User: The binding site on the DUF4258 domain-containing protein from a Thermoprotei archaeon mixes hydrophobic strands with acidic residues and a helix bearing histidine and arginines. How does a nanobody cover the greasy surface while satisfying the polar groups beside it?

The target is: MRIIYSLHALERMRQRGIDKKLVTLCIQDSDKSEEIEGVYRCIKKIDNKVIITIYKQENDKFIVITAYLSSRLHKYLG

The starting nanobody is: QVQLQESGGGLVQPGGSLRLSCAASGSIRSFLAVGWYRQAPGKQRELVAAILGPVFTDYADSVKGRFTISRDNAKNTVYLQMNSLKPEDTAVYYCTAESATLSSYYWGQGTQVTVSS

Here is the predicted structure of the unmutated complex.
């Protein structure tokens, strides 16, 4: 699995203190995922929060567009 | 090569509203991210809002609930509706776009927004 980060993703992950290992976990082992036109939103519960990762899959690579954390579990996991 | 042209900036009182537009010379639908950054004097530029892929959005915490990003793919135009403006929103606002190949990041020339009584 090749994971590549857009400039937008790198900046937002830096601002939000989100480590690449957490993004990898979200992509590989999500609790919930949706796809629209080749762009995915994957959601993974970590303790009392969720990590959300937006990525595009092109051929053999995953291009991370952004990632963020939320405490709104109901909104994301139902 | 994509050109981005902003419009809609100006002087507004606190609590007021402005709508920024960004016209692109090419299709904006295929970019990974299109949106807005801003830079106040003496500050680093910061993200304001972006549309990610077909439908997803990302907002700076400082503007959530007050600003709304949208686009019109037929017109190749991105909009930023700015409500409940505060003096700290004063900045040059830049339209930005990041290509799907990660090889290009495009910037407009900027439009000044000034929030002052």
């Amino acid at each position: 699995m090749r994971i590549i980060y857009s400039l937008h993703a790198l900046e937002r992950m830096r601002q939000r203190g989100i480590d690449k290992k957490l993004v990898t976990l979200c992509i590989q082992d999500s609790d919930k995922s949706e796809e629209i036109e080749g762009v995915y939103r994957c959601i993974k519960k970590i303790d009392n929060k969720v990590i959300i990762t937006i990525y595009k899959q092109e051929n053999d690579k995953f291009i991370v567009i952004t990632a963020y954390l939320s405490s709104r579990l109901h909104k994301y996991l139902g | 090569q994509v050109q981005l042209q902003e419009s809609g900036g100006g002087l507004v009182q606190p609590g007021g509203s402005l709508r920024l537009s960004c016209a692109a010379s090419g299709s904006i639908r295929s970019f990974l991210a299109v949106g807005w950054y801003r830079q106040a004097p003496g500050k680093q530029r910061e993200l304001v809002a972006a549309i990610l892929g077909p439908v997803f959005t990302d907002y700076a915490d400082s503007v959530k609930g007050r600003f709304t990003i949208s686009r019109d793919n037929a017109k190749n135009t991105v909009y930023l509706q700015m409500n409940s403006l505060k003096p700290e929103d004063t900045a040059v606002y830049y339209c930005t776009a990041e290509s799907a190949t990660l090889s290009s990041y495009y910037w407009g020339q900027g439009t000044q927004v000034t929030v002052s009584s």

Expert: Comparing variants offers clues. All structures and binding effects here are computational predictions, with no experiments behind them. Numbering is sequential along each chain, not an antibody scheme. Edited residues belong to the binder, and the residues they touch belong to the target. Each variant is compared with the parent sequence, the best design so far.

User: In CDR2, G53 grazes V39, while F56 packs against V39, R41 and I54. How do you rate G53→K with F56→Y?

Expert: Neutral in the prediction, so the parent sequence stays. K53 only brushes V39, I54 and I65, and Y56 keeps R41 and I54 but loses V39. The added charge and hydroxyl apparently find little to do.

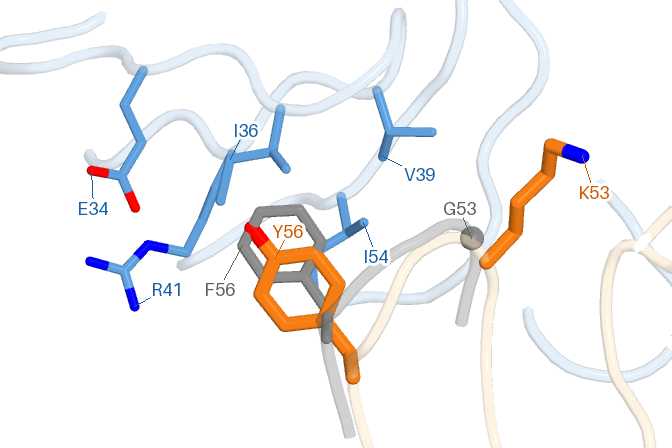
F56→Y and G53→K near target V39, R41 and I54, with old side chains gray, new ones orange and target residues blue. Each close-up shows one of several predicted models, with close polar atoms joined by dashes; the discussion ignores those that don't recur across predictions.

User: D58 in CDR2 hydrogen-bonds to H8 and T66 and forms salt bridges with R12 and R16. Y105 in CDR3 rests on L7. After D58→N and Y105→R, how well does the nanobody bind?

Expert: Less well, the model suggests, so neither edit is kept. R105 pairs with E11, but N58 merely grazes R16. A neutral amide cannot replace a carboxylate between arginines, which plausibly contributes, though neither edit is isolated.

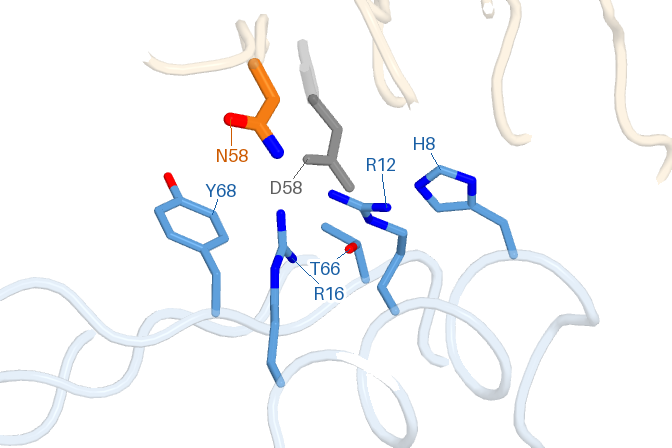
D58→N beside target H8, R12, R16 and T66.

User: In CDR2, A50 skims H8 and V55 lies against I36. L102 in CDR3 packs on I4, S6 and I63. Are A50→L, V55→L and L102→G favourable together?

Expert: Yes, they are predicted to be favourable, and all enter the parent sequence. L50 packs against H8, L55 keeps I36, and G102 makes a backbone-to-backbone hydrogen bond with L7. Binder Y105 also bonds to the H8 backbone. Glycine may let the loop approach more closely while L50 fills a gap, but the credit cannot be divided.

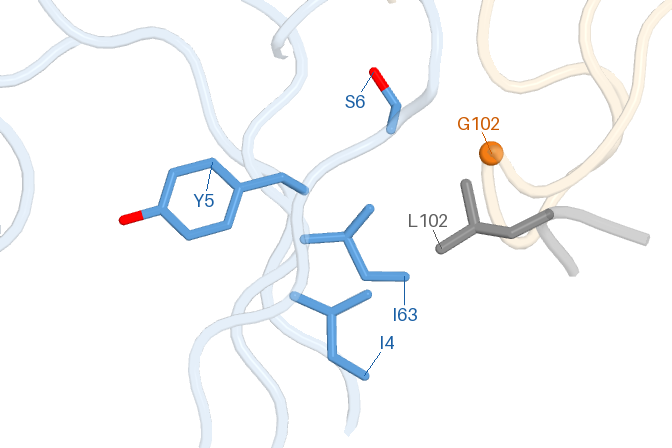
L102→G near target I4, S6 and I63.

User: L52 in CDR2 sits against I65 and T66, and S104 in CDR3 grazes L7. Do L52→A and S104→R help or hurt?

Expert: The predicted effect is neutral, and the parent sequence stands. A52 only brushes V39 and I65, and R104 remains marginal at L7. Binder L55 gains E34, E35 and V39 as its neighbours lose V39, so the changes may cancel.

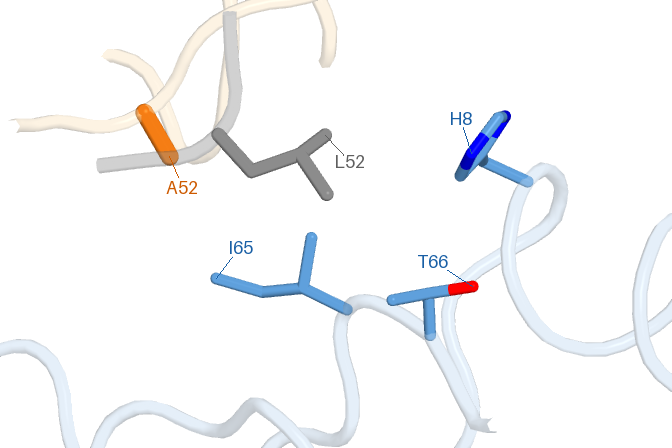
L52→A near target H8, I65 and T66.

User: L50 packs against H8, and L52 against I65 and T66. How is binding after L50→A with L52→A?

Expert: Probably weaker by the prediction, so the pair is dropped. A52 holds I65, but A50 hardly reaches H8. Since L52→A is tolerated alongside S104→R, the lost packing on the histidine is the likelier cause.

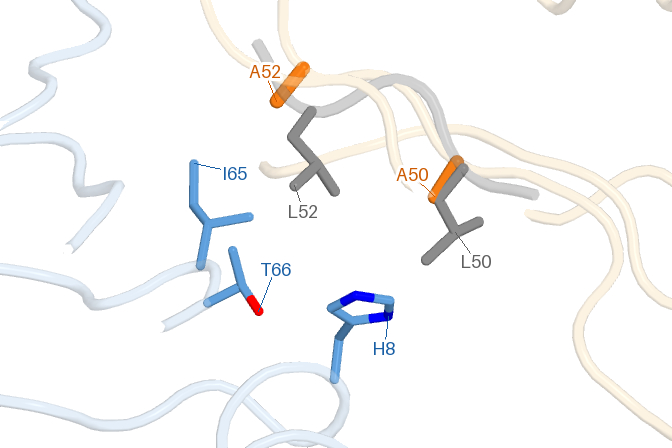
L52→A and L50→A near target H8, I65 and T66.

User: L32 in CDR1 lies against K56, I63 and I65, while L50 covers H8. Is L32→I with L50→I a favourable change?

Expert: No, it is computed to be strongly unfavourable and is not kept. No reliable binding arrangement emerges, so there are no contacts to interpret. Isoleucine branches closer to the backbone than leucine, which might spoil the fit at either position.

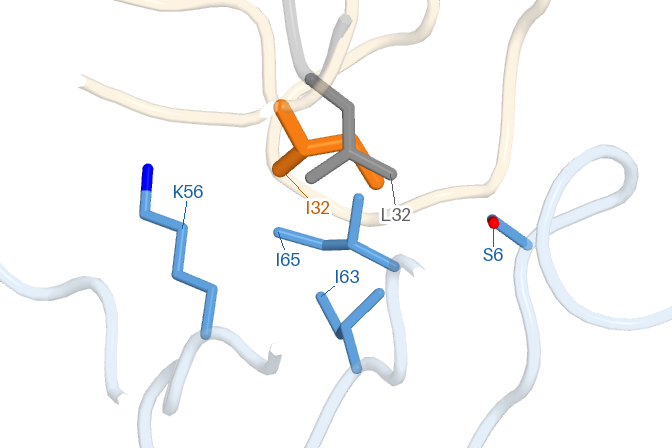
L32→I near target K56, I63 and I65.

User: L52 contacts I65 and T66, and F56 contacts V39, R41 and I54. How would you rate L52→A with F56→G?

Expert: It helps in the prediction, and both edits join the parent sequence. A52 keeps I65, G56 barely reaches I54, and binder L55 spreads onto E34, E35 and R41, although binder D58 and Y59 lose their bonds to R12. Removing the ring may give L55 room to settle. F56→G never appears alone, so the gain belongs to the pair.

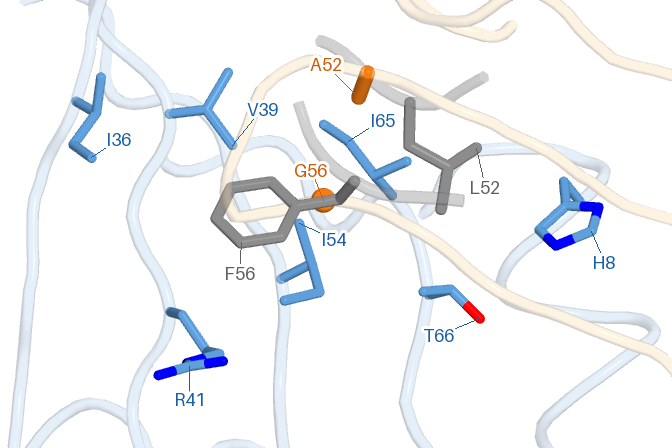
F56→G and L52→A near target V39, R41, I54 and I65.

User: L50 touches H8, and A52 touches I65. Y105 packs against L7 and H8 and bonds to the H8 backbone. How well does a variant with L50→A, A52→Y and Y105→D bind?

Expert: Far less well, by the prediction, and it is discarded. The model cannot place it with confidence. Stripping packing from H8 and crowding I65 are both possible causes.

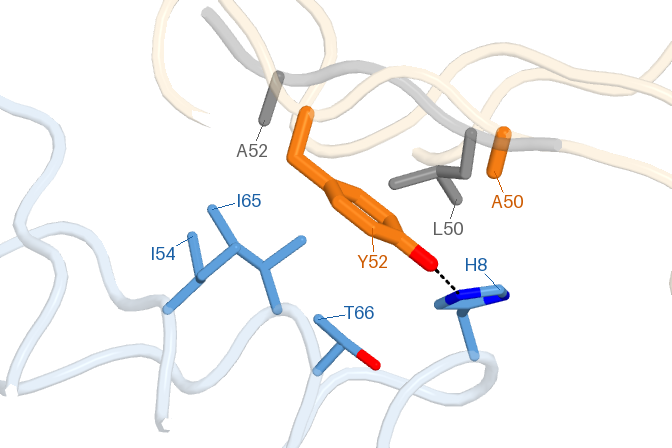
A52→Y and L50→A near target H8, I54 and I65.

User: L55 lies across E34, E35, I36 and R41, while L50 and Y105 both contact H8. Are L50→A, L55→V and Y105→R favourable?

Expert: No, the computed effect is unfavourable, so the parent sequence remains. A50 barely meets H8, and V55 trades E35 for V39. R105 keeps L7 and forms a salt bridge with E11 but leaves H8. The new ion pair seemingly cannot repay the losses around the histidine.

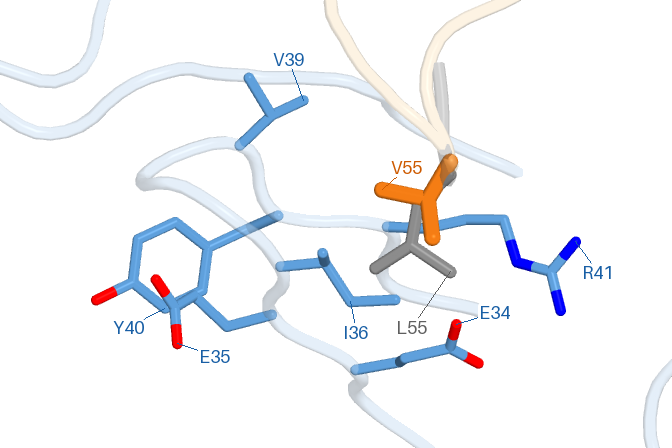
L55→V beside target E34, E35, I36, V39 and R41.

User: In CDR3, A100 just brushes I63, and S104 just brushes L7. Does A100→T with S104→W help or hurt?

Expert: It is predicted to help, and both edits pass into the parent sequence. The new side chains remain as peripheral as the old, so their own contacts do not explain the gain. Binder D58 and Y59 recover their bonds to R12, and D58 packs on H8, which hints at an indirect adjustment.

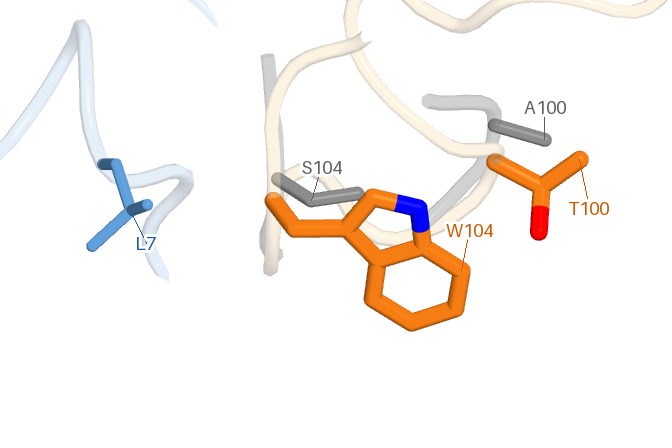
A100→T and S104→W, with target L7.

User: L32 contacts K56, I63 and I65, L50 contacts H8, and L55 spans E34, E35, I36 and R41. What is binding like after L32→Q, L50→F and L55→T?

Expert: Much weaker, the model expects, and none is retained. It finds no convincing complex. Polar replacements could weaken the hydrophobic packing, or phenylalanine could crowd H8, and these cannot be told apart.

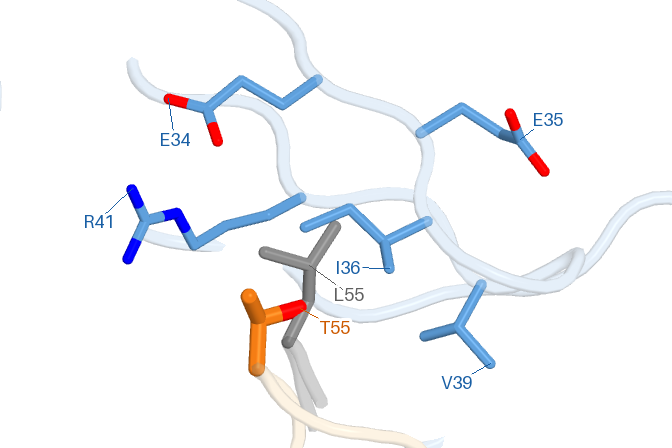
L55→T near target E34, E35, I36 and R41.

User: E98 in CDR3 hydrogen-bonds to the H8 backbone, and L32 sits on K56, I63 and I65. Would L32→I with E98→H be favourable?

Expert: No, the prediction is strongly unfavourable, with no trustworthy placement, and the parent sequence stays. Both variants carrying I32 fare this way, suggesting that leucine's shape matters. Losing the carboxylate that accepts a backbone hydrogen bond could also be responsible.

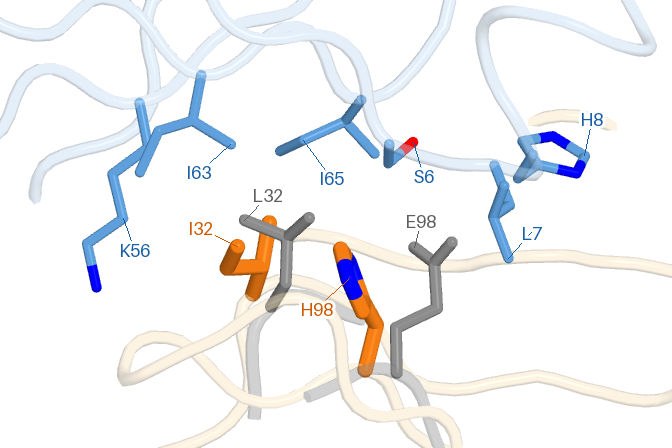
L32→I and E98→H near target H8, K56, I63 and I65.

User: L55 covers E34, E35, I36 and R41, while S103 and W104 in CDR3 skim L7. How do you rate L55→F, S103→M and W104→L?

Expert: They hurt badly in the prediction and are left behind. F55 adds V39, Y40 and I54, M103 packs on I4 and Y5, and L104 has no lasting contact. The whole binder shifts, with its D58 losing H8 and its L32 losing I63. The extra packing seems to come at the expense of established contacts.

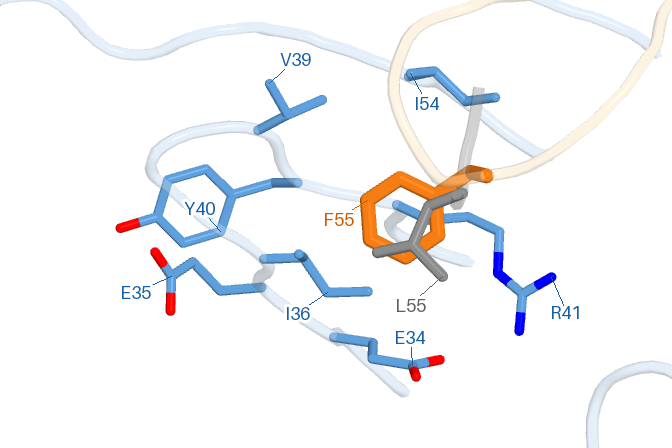
L55→F among target I36, V39, Y40, R41 and I54.

User: L50 packs against H8, and Y105 rests on L7 while bonding to the H8 backbone. After L50→A and Y105→D, how well does it bind?

Expert: Far less well, according to the model, which cannot settle on a complex. The pair is dropped, and it shows that such a collapse does not require A52→Y. Other A50 variants still dock, so aspartate is a suspect, being short and charged beside hydrophobic L7.

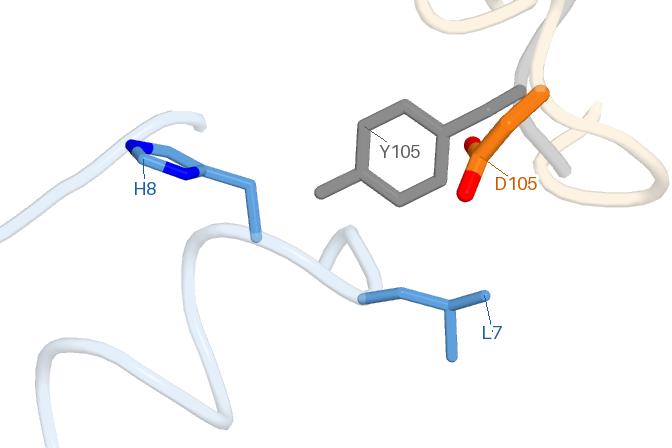
Y105→D near target L7 and H8.

User: P54 in CDR2 touches I36, and G102 bonds backbone to backbone with L7. Is P54→M with G102→A favourable?

Expert: No, it is predicted to be very unfavourable, so the parent sequence holds. M54 keeps I36, but A102 loses the L7 bond and only grazes I4. Binder E98 also loses its bond to H8. Even a methyl group may obstruct this close approach, though removing proline could loosen CDR2 too.

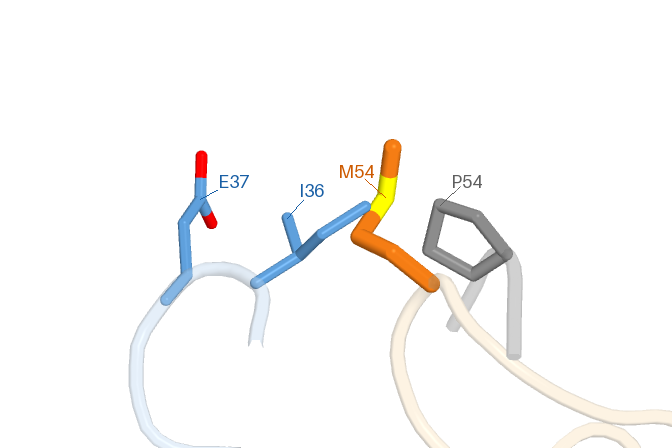
P54→M near target I36 and E37.

User: L50 contacts H8, while D58 bonds to H8 and T66 and pairs with R12 and R16. Do L50→T and D58→Y help or hurt?

Expert: They are predicted to hurt severely and are not kept. No dependable arrangement appears. Tyrosine brings bulk and no charge to the arginines, and threonine offers H8 less surface, so either could contribute.

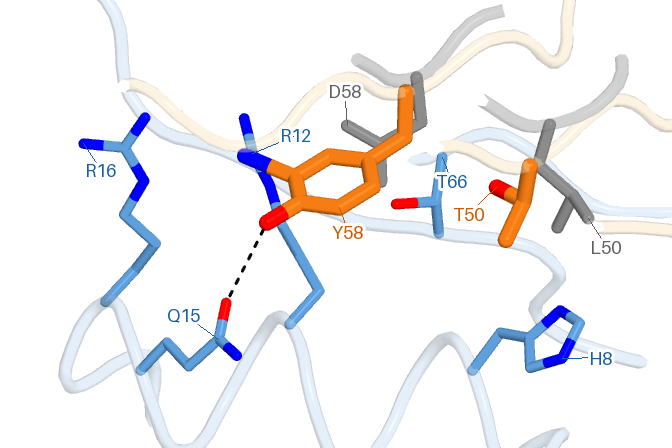
D58→Y and L50→T near target H8, R12, R16 and T66.

User: T101 in CDR3 lightly touches I4, S6 and I63, and L55 packs along E34, E35, I36 and R41. How is binding after L55→F and T101→V?

Expert: Probably far weaker, as modelled, with no credible docking, so the parent sequence is unchanged. Both F55 variants do very poorly, which casts suspicion on the ring, although threonine's hydroxyl might help shape CDR3.

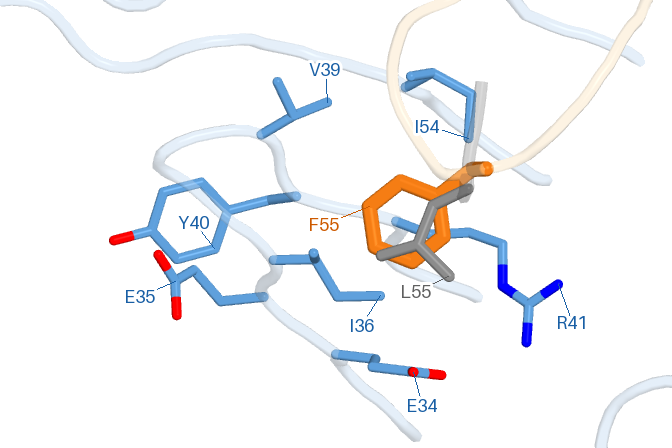
L55→F near target E34, E35, I36 and R41.

User: With L55 on that same patch and G102 bonded to the L7 backbone, are L55→W and G102→F favourable?

Expert: No, they are computed to be strongly unfavourable, and neither is kept. W55 adds V39, Y40 and I54 and bonds to the V39 backbone. However, F102 finds no stable contact, and binder D58 loses its H8 contacts and its packing on T66. Bulk at either position may pull the binder out of register.

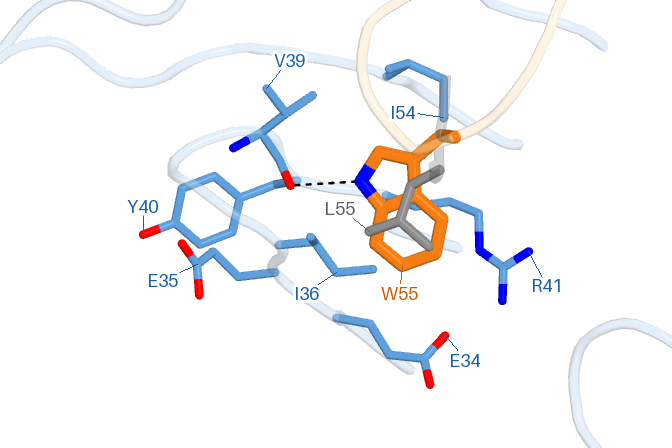
L55→W among target I36, V39, Y40, R41 and I54.

User: Which design is best overall, and what does this target want?

Expert: The best carries A50→L, L52→A, V55→L, F56→G, A100→T, L102→G and S104→W. It is predicted to bind far better than the start, with a confidently modelled interface.

Its sequence is: QVQLQESGGGLVQPGGSLRLSCAASGSIRSFLAVGWYRQAPGKQRELVALIAGPLGTDYADSVKGRFTISRDNAKNTVYLQMNSLKPEDTAVYYCTAESTTGSWYYWGQGTQVTVSS

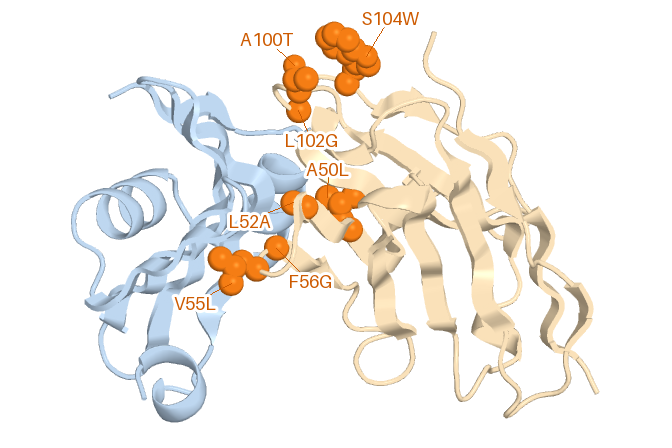
The final complex, with the target pale blue, the binder pale orange and side chains that differ from the start as orange spheres.

At the target's helix, the predictions favor a carboxylate at binder position 58, facing H8, R12, R16 and nearby T66, with binder L47 and L50 packing against H8 and the Y59 backbone bonding to R12. In CDR3, they favor G102, E98 and Y105, which bond to the target's backbone at L7 and H8.

Along the strands, they favor leucine at binder position 32 against K56, I63 and I65, and leucine at 55 across E34, E35, I36 and R41, with small neighbours at 52 and 56. Binder P54 adds packing on I36, and framework R71 pairs with E37. T100 and W104 help as a pair, for unclear reasons.

Because the edits come in groups, the warnings are inferences. The predictions argue against removing the charge at 58, replacing leucine at 32 or 50, putting an aromatic ring at 55, placing a charge at 105, or restoring a side chain at 102. Extra packing on the strands does not appear to repay lost contacts around the target's H8.